# Nanobody interface with a YcfA family protein

The target was a YcfA family protein from the Patescibacteria group.

Target sequence: MPRGLFNWTYKDVIDFISENGFIFYKQREDSHEYWINESTKAVVDISFHGQKSFRPRTFETMIRQSKINKKVWRDWASR

Starting nanobody, numbered sequentially along the chain: QVQLVETGGGLVQPGGSLRLSCTASGFPFKYFVMNWVRQAPGKGLEWLSGISHKGETTSYADSVKGRFTISRDNAKNTLYLQMNSLQPDDTAVYFCARSRINYISRNVGDFSYWGQGTQVTVSS

The two are predicted to dock like this:
Amino acid sequence: MPRGLFNWTYKDVIDFISENGFIFYKQREDSHEYWINESTKAVVDISFHGQKSFRPRTFETMIRQSKINKKVWRDWASR
Amino acid sequence: QVQLVETGGGLVQPGGSLRLSCTASGFPFKYFVMNWVRQAPGKGLEWLSGISHKGETTSYADSVKGRFTISRDNAKNTLYLQMNSLQPDDTAVYFCARSRINYISRNVGDFSYWGQGTQVTVSS
Repeated sequence: MPRGLFNWTYKDVIDFISENGFIFYKQREDSHEYWINESTKAVVDISFHGQKSFRPRTFETMIRQSKINKKVWRDWASR
Repeated sequence: QVQLVETGGGLVQPGGSLRLSCTASGFPFKYFVMNWVRQAPGKGLEWLSGISHKGETTSYADSVKGRFTISRDNAKNTLYLQMNSLQPDDTAVYFCARSRINYISRNVGDFSYWGQGTQVTVSS
């Protein structure tokens, strides 16, 4: 489980954004996946990492791409 | 790491039935389109069936339509293929595969992760 904005794994990110209107769109050749929110037109580029946590810079990029306020991400992790 | 493990293959007489299972681990199974593909001895890959991530849409190759039924149980991370009226031409290694796109495609080039396969042999 993530703690605040730390220790987010691929599964954590996918579970969170799917609860916030994102669906899987396509996987690129290099294991990068595009997840889209059709309502907001946001596209999150997610690299599959197995069970490893994302590095902070990569995670912050996904937060920005999601167009979901960072507080919403943090609050979800605290539930 | 992504794993897809097929089970349920075996030897069956013509006209018989088998149910294949594919258990997924290492990724959140319920978000992805899944497929069954087979390879008969000395032949290329043949797409058989695909199923949408929620299981609401299915599609079948003409060669198995009416005889095979794809299904999934997302709570168990498991994909199924019910095979009825099996004939010798159905003899093959059967693979499950995860699609790299969010719709059902019969192009095996659109599949990114594959199981090891399970042998199905139909002979009298």

Nothing was measured in the lab: every structure and every effect came from computational prediction.

## CDR1 and CDR3 against the target's helix and strands

Round 1 made two mutations in the binder, F to H at position 27 in CDR1 and I to S at position 101 in CDR3. With both in place, predicted binding rose. Binder F27 had only grazed target F48, and H27 made no lasting contact. S101, like the isoleucine before it, just brushed target F24, Y25 and K26.

The gains appeared next door, where binder P28 now rested against target K11 and binder R100 hydrogen-bonded to the backbone of target R28. The mutations may have let the loops settle differently, but neither could be credited alone. Both were carried into the working design, the best design so far.

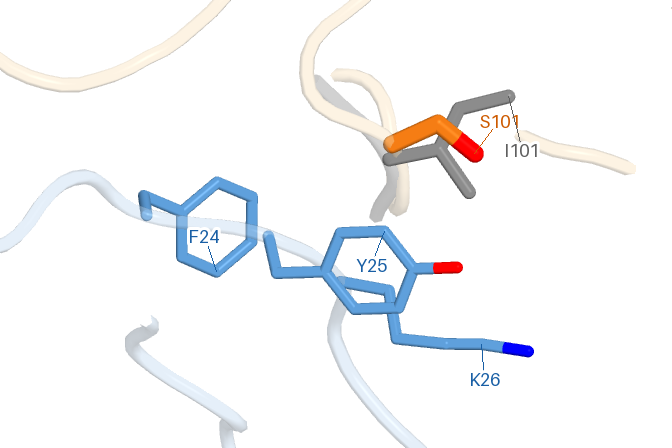
I to S at binder position 101, with the old side chain in gray, the new one in orange and target F24, Y25 and K26 in blue. The close-ups each come from a single predicted structure, whose polar contacts are dashed; only those that persist from model to model count as bonds in the text.

Round 2 changed K to R at position 30 in CDR1. This variant was predicted to be about level with the working design in binding. The lysine had scarcely reached D15 on the target's helix, whereas arginine formed a salt bridge with it. A charge pair near the edge of an interface competes with water, which may be why the new bond brought no clear benefit. The working design kept K30.

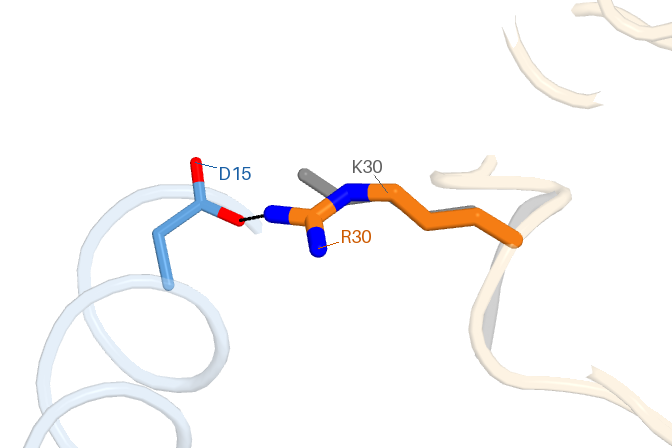
K to R at binder position 30, beside target D15.

Round 3 combined P to E at position 28 with F to T at position 32, both in CDR1. Predicted recognition of the target was far poorer than in the working design, and the binder could not be placed reliably. Binder P28 had lain against Y10, K11 and I14 of the target's helix, and binder F32 against target F24 and W35. Putting a charged residue and a small polar one on these largely nonpolar surfaces probably spoiled the fit, though the two effects could not be separated. Neither mutation was kept.

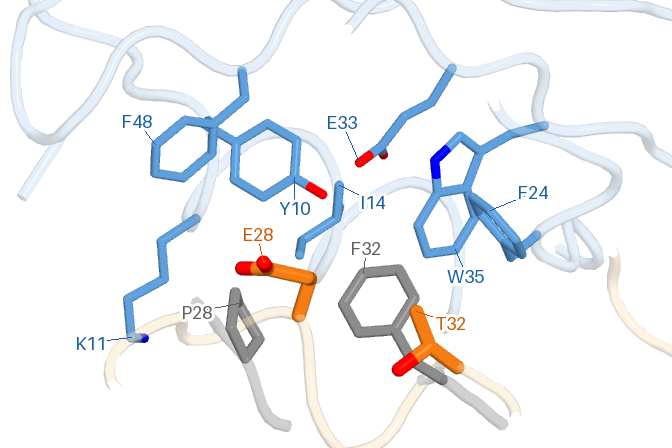
P to E at binder position 28 and F to T at position 32, with target residues including Y10, K11, I14, F24 and W35.

Round 4 changed R to Q at position 100 in CDR3. Interaction with the target was predicted to be disfavoured. Binder R100 had shared a backbone hydrogen bond with target Q27, lain along target Q27 and E29, and bonded to the backbone of target R28. Glutamine retained only the link between backbones. It is shorter and neutral, and probably could not replace a long, positive side chain beside this partly acidic target loop. R100 stayed.

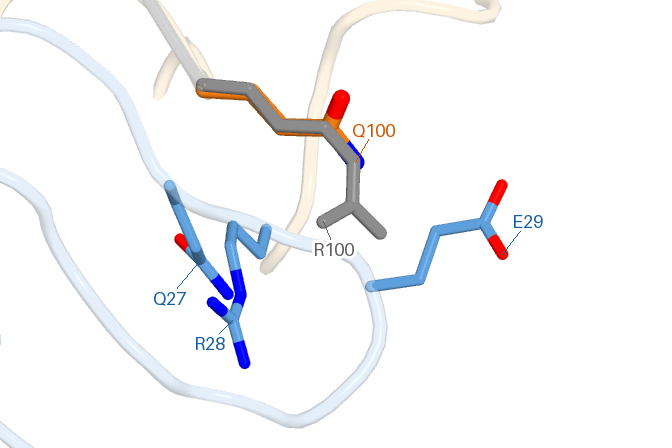
R to Q at binder position 100, with target Q27, R28 and E29.

Round 5 paired F to L at position 32 in CDR1 with S to L at position 101 in CDR3. The predicted direction of binding was sharply downward. Binder L32 held no stable contact where phenylalanine had met target F24 and W35, and L101 only skimmed target F24 and Y25. Binder H27 gained a hydrogen bond to target E33, but binder P28 left target K11 and binder Y31 lost its bond to target D15. The contacts made position 32 the likelier cause, although this round did not isolate it. Both mutations were dropped.

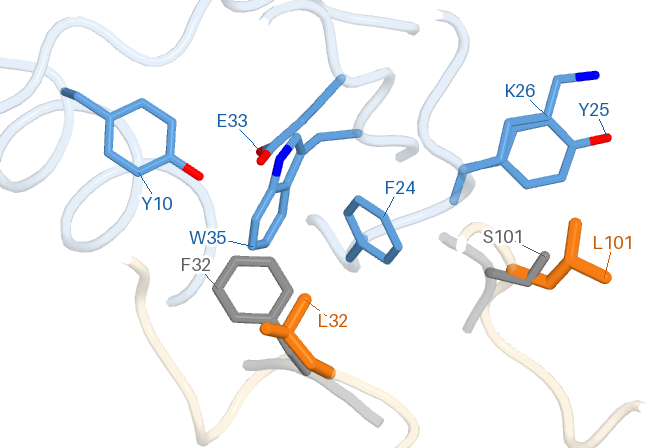
F to L at binder position 32 and S to L at position 101, with target residues including F24, Y25, K26 and W35.

## CDR1 beside the target's Q51 loop and helix

Round 6 changed G to S at position 26 in CDR1. The variant was expected to bind the target more tightly than the working design. Glycine had made only a glancing contact with target F48, while serine settled against Q51 in a target loop. Binder P28 gave up its contact with target Y10. The small side chain may have helped by adding surface at the rim, or by restraining a backbone that glycine had left flexible. S26 joined H27 and S101 in the working design.

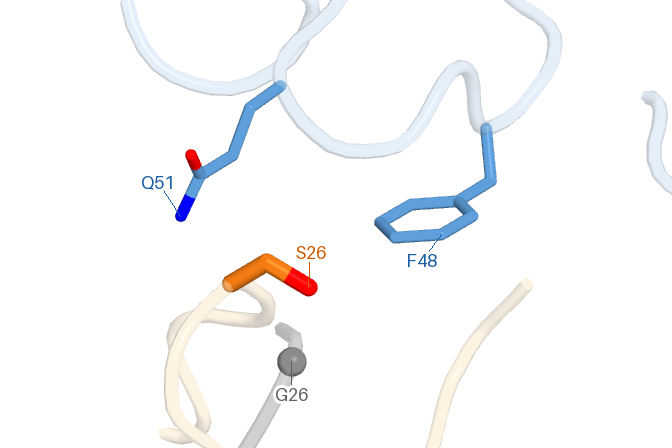
G to S at binder position 26, with target F48 and Q51.

Round 7 changed Y to L at position 31 in CDR1. With leucine in place, predicted binding fell steeply, and no dependable arrangement of the complex emerged. Binder Y31 had fitted against target I14, S18 and W35 while hydrogen-bonding to target D15 and S18. Tyrosine offers both a broad ring and a hydroxyl group, a combination that seemed well suited to this partly greasy, partly polar site. Leucine has neither, and Y31 was retained.

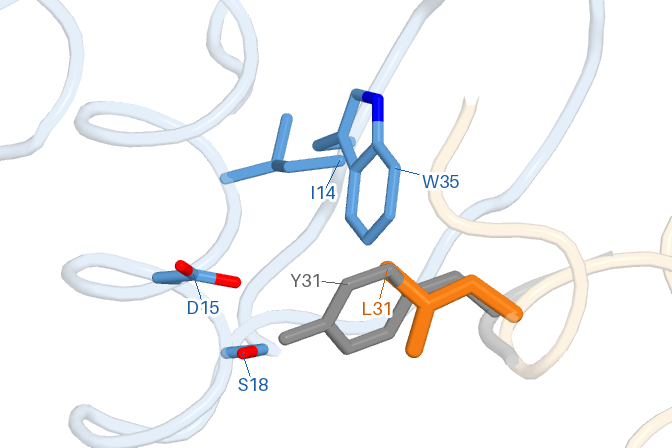
Y to L at binder position 31, with target I14, D15, S18 and W35.

## The target's strands and the loop after Q27

Round 8 changed R to H at position 100 in CDR3. This variant was modelled as a weaker binder than the working design. Histidine preserved the backbone hydrogen bond with target Q27 and still leaned on that residue. It lacked arginine's contact with target E29 and its bonds to the backbone of target R28 and E29, and binder Y113 lost a hydrogen bond to target Q27. As with glutamine, the side chain appeared unable to engage the target loop. The mutation was not kept.

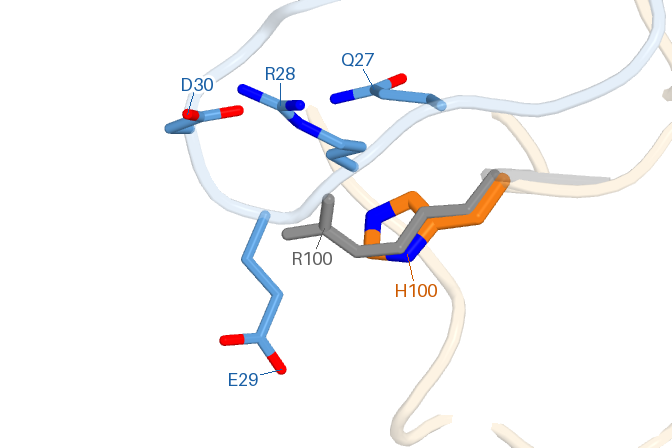
R to H at binder position 100, with target Q27, R28, E29 and D30.

Round 9 made the mutation F to L at position 32 on its own. Computed recognition of the target was far poorer than in the working design. Leucine still met target F24 but no longer reached target W35.

The disturbance spread. Binder S26, Y31 and R100 lost, respectively, the contact with target Q51, the bond to target D15 and the packing against target E29. New contacts from binder H27 to target K11 and from binder P28 to target Y10 did not compensate. The phenyl ring probably helped seat the binder by spanning both target aromatics, and its loss could have been enough to explain round 5. F32 stayed.

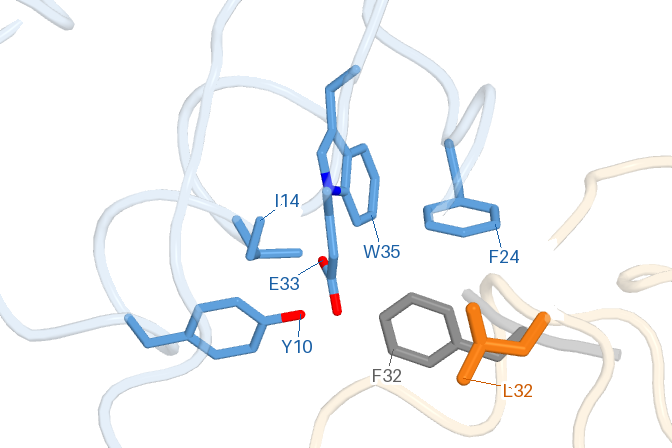
F to L at binder position 32, with target Y10, I14, F24, E33 and W35.

Round 10 combined S to A at position 99 with S to H at position 112, both in CDR3. Interaction with the target was predicted to be strongly disfavoured. Binder S99 had been in marginal contact with target F24, and alanine made no persistent contact. Binder S112 had hydrogen-bonded to target Q27, whereas histidine merely pressed against it. Binder R100 also stopped packing against target E29. Trading a compact hydrogen-bonding group for a bulky ring may have been costly, but S99 could also have supported the loop's shape. Neither mutation was carried forward.

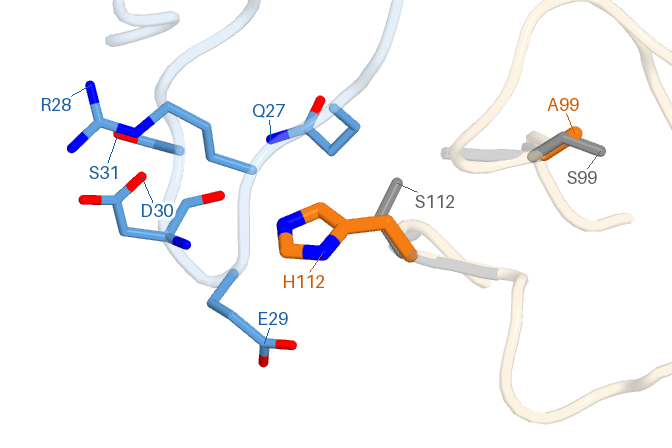
S to H at binder position 112 and S to A at position 99, with target Q27, R28, E29, D30 and S31.

## The target's helix, Q27 and F48

Round 11 paired Y to H at position 31 in CDR1 with Y to N at position 113 in CDR3. Predicted binding moved downward. Binder H31 stayed against target I14 and W35 but lost tyrosine's hydrogen bonds to target D15 and S18. Binder Y113 had both lain against and bonded to target Q27, which asparagine hardly reached. Binder P28 regained target Y10, and binder S26 lost target Q51. Both mutations removed polar contacts, so the decline could not be assigned to just one, and both tyrosines remained.

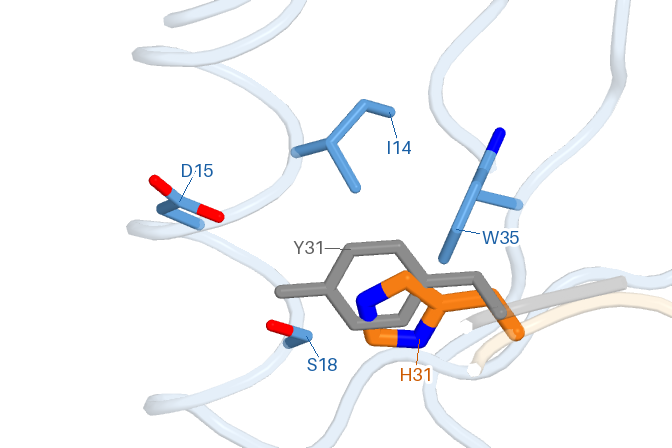
Y to H at binder position 31, with target I14, D15, S18 and W35.

Round 12 changed H to P at position 27 in CDR1. The variant was expected to bind more weakly than the working design. Proline sat closely against target Y10 and F48, which histidine had only brushed, yet neighbouring binder S26 came away from target Q51. Proline restricts the backbone and may have bent CDR1 in a way that outweighed its own closer fit. H27 was kept.

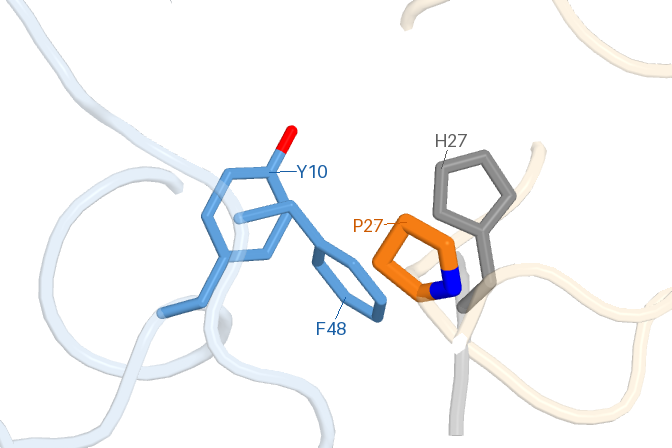
H to P at binder position 27, with target Y10 and F48.

## The target's strand edge and helix face

Round 13 changed N to D at position 102 in CDR3. With aspartate in place, predicted binding fell. Binder N102 had rested on target F24 and Y25, hydrogen-bonding to the backbone of F24 and pairing its own backbone with that of Y25. Aspartate kept the interactions with target Y25 and lost those with F24. Asparagine's amide can donate a hydrogen bond to a backbone carbonyl, while aspartate's carboxylate cannot, which plausibly explained the difference between two residues of similar size. N102 stayed.

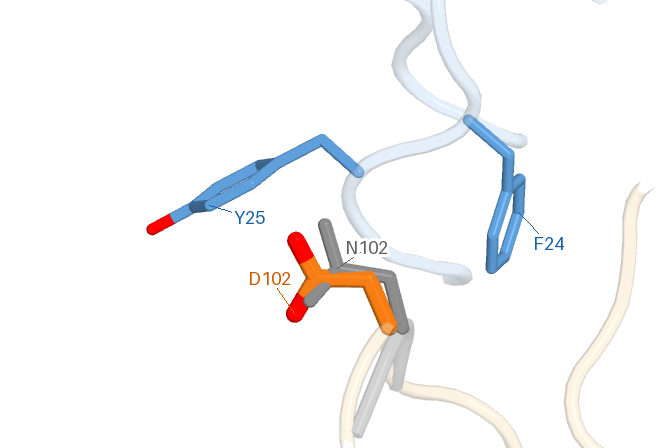
N to D at binder position 102, with target F24 and Y25.

Round 14 changed P to Y at position 28 in CDR1. This variant was predicted to be a much weaker binder than the working design. Proline had sat against target I14, and tyrosine instead lay against target Y10, K11 and F48. Binder S26 lost target Q51, and binder R100 lost its bond to the backbone of target R28 and its packing against target E29. Losses as distant as CDR3 suggested that the large ring, or the removal of proline's rigidity, had shifted the binder. The mutation was discarded.

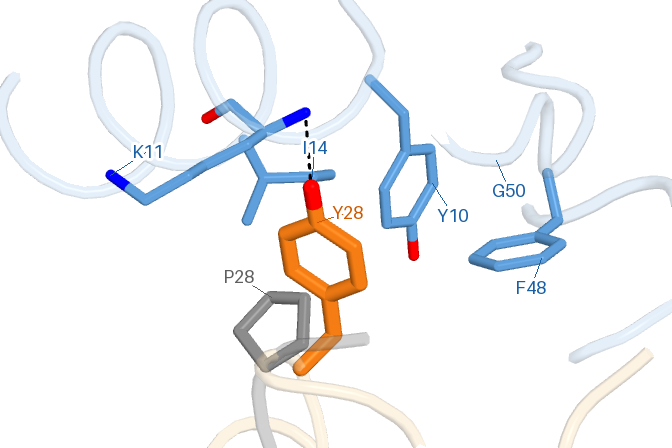
P to Y at binder position 28, with target Y10, K11, I14, F48 and G50.

## Target Q27 and the neighbouring surfaces

Round 15 changed R to W at position 100 in CDR3. Interaction with the target was computed to be disfavoured. Like histidine, tryptophan lay against target Q27 and kept the backbone bond to it, but made none of arginine's contacts with target R28 and E29. Bulk therefore seemed insufficient. All three substitutions pointed to a need for arginine's flexible reach and its charged, hydrogen-donating tip, and R100 remained.

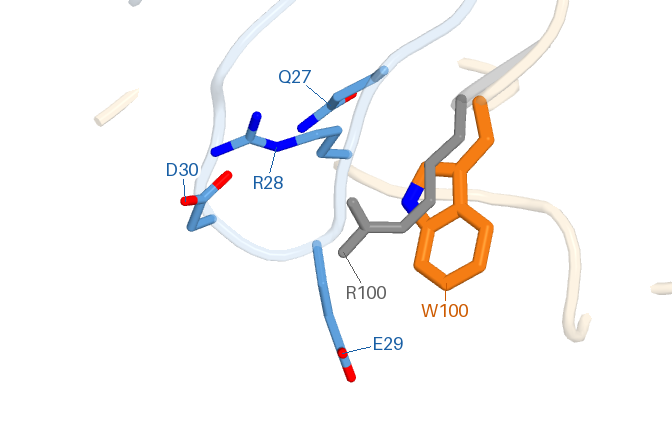
R to W at binder position 100, with target Q27, R28, E29 and D30.

Round 16 combined Y to D at position 31 in CDR1 with N to V at position 102 in CDR3. Predicted recognition was far poorer than in the working design, and the binder's placement was too uncertain to read contacts from. Aspartate removed the ring that had met target I14 and W35 and might have been repelled by target D15. Valine lacked an amide to bond to the backbone of target F24. Either or both could have been responsible, and neither was kept.

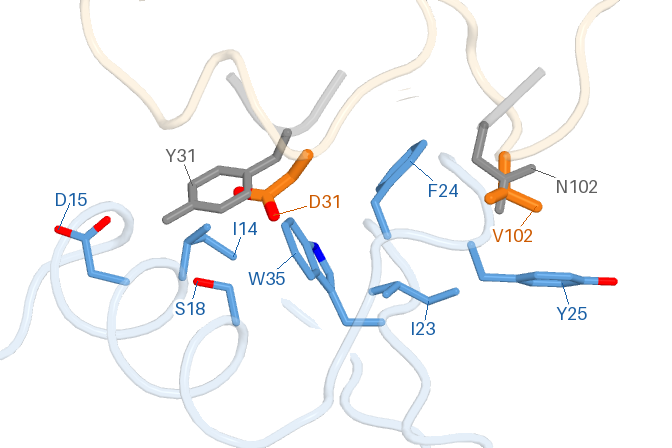
Y to D at binder position 31 and N to V at position 102, with target residues including I14, D15, S18, F24, Y25 and W35.

Round 17 changed Y to T at position 113, at the end of CDR3. The predicted direction of binding was downward. Tyrosine had leaned on target Q27 and hydrogen-bonded to it, while threonine made no consistent contact. Threonine also carries a hydroxyl, but its side chain was probably too short to span the gap. Y113 stayed.

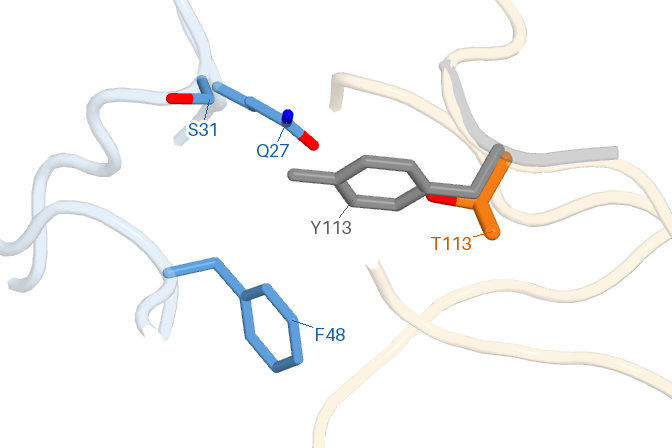
Y to T at binder position 113, with target Q27, S31 and F48.

## The whole interface

The best design overall was the working design from round 6, carrying G to S at position 26, F to H at position 27 and I to S at position 101. It was predicted to bind far better than the starting nanobody, and its interface was modelled with confidence.

Final sequence: QVQLVETGGGLVQPGGSLRLSCTASSHPFKYFVMNWVRQAPGKGLEWLSGISHKGETTSYADSVKGRFTISRDNAKNTLYLQMNSLQPDDTAVYFCARSRSNYISRNVGDFSYWGQGTQVTVSS

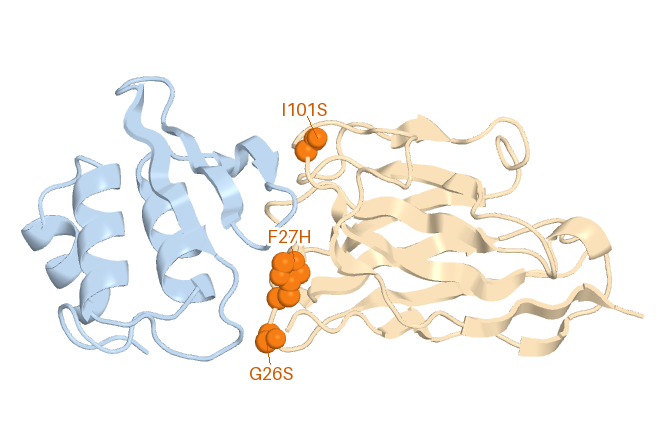
The whole final complex, with the target in pale blue, the binder in pale orange and the side chains that differ from the start as orange spheres.

In binder CDR1, the predictions favoured tyrosine at position 31, to cover target I14 and W35 while bonding to D15 and S18, and phenylalanine at position 32, to span target F24 and W35. They also favoured compact proline at position 28 against the target's helix and serine at position 26 beside target Q51. Binder H27 and S101 were favoured as a pair, despite little direct contact.

In binder CDR3, they favoured polar groups matched to the target's strand and loop: arginine at position 100 for the backbone of target R28 and E29, asparagine at position 102 for target F24 and Y25, and tyrosine at position 113 for target Q27. Binder S112 also bonded to Q27 but was changed only together with S99. Binder R98, which bonded to target Q27 and formed a salt bridge with target E33, and framework V2, which lay against target F48, were never varied.

The predictions argued against leucine in place of the aromatics at binder positions 31 and 32, proline at 27, a bulky ring at 28, and substitutions that removed CDR3's hydrogen bonds. A new contact at the mutated residue was not enough to raise predicted binding, especially when established contacts elsewhere gave way.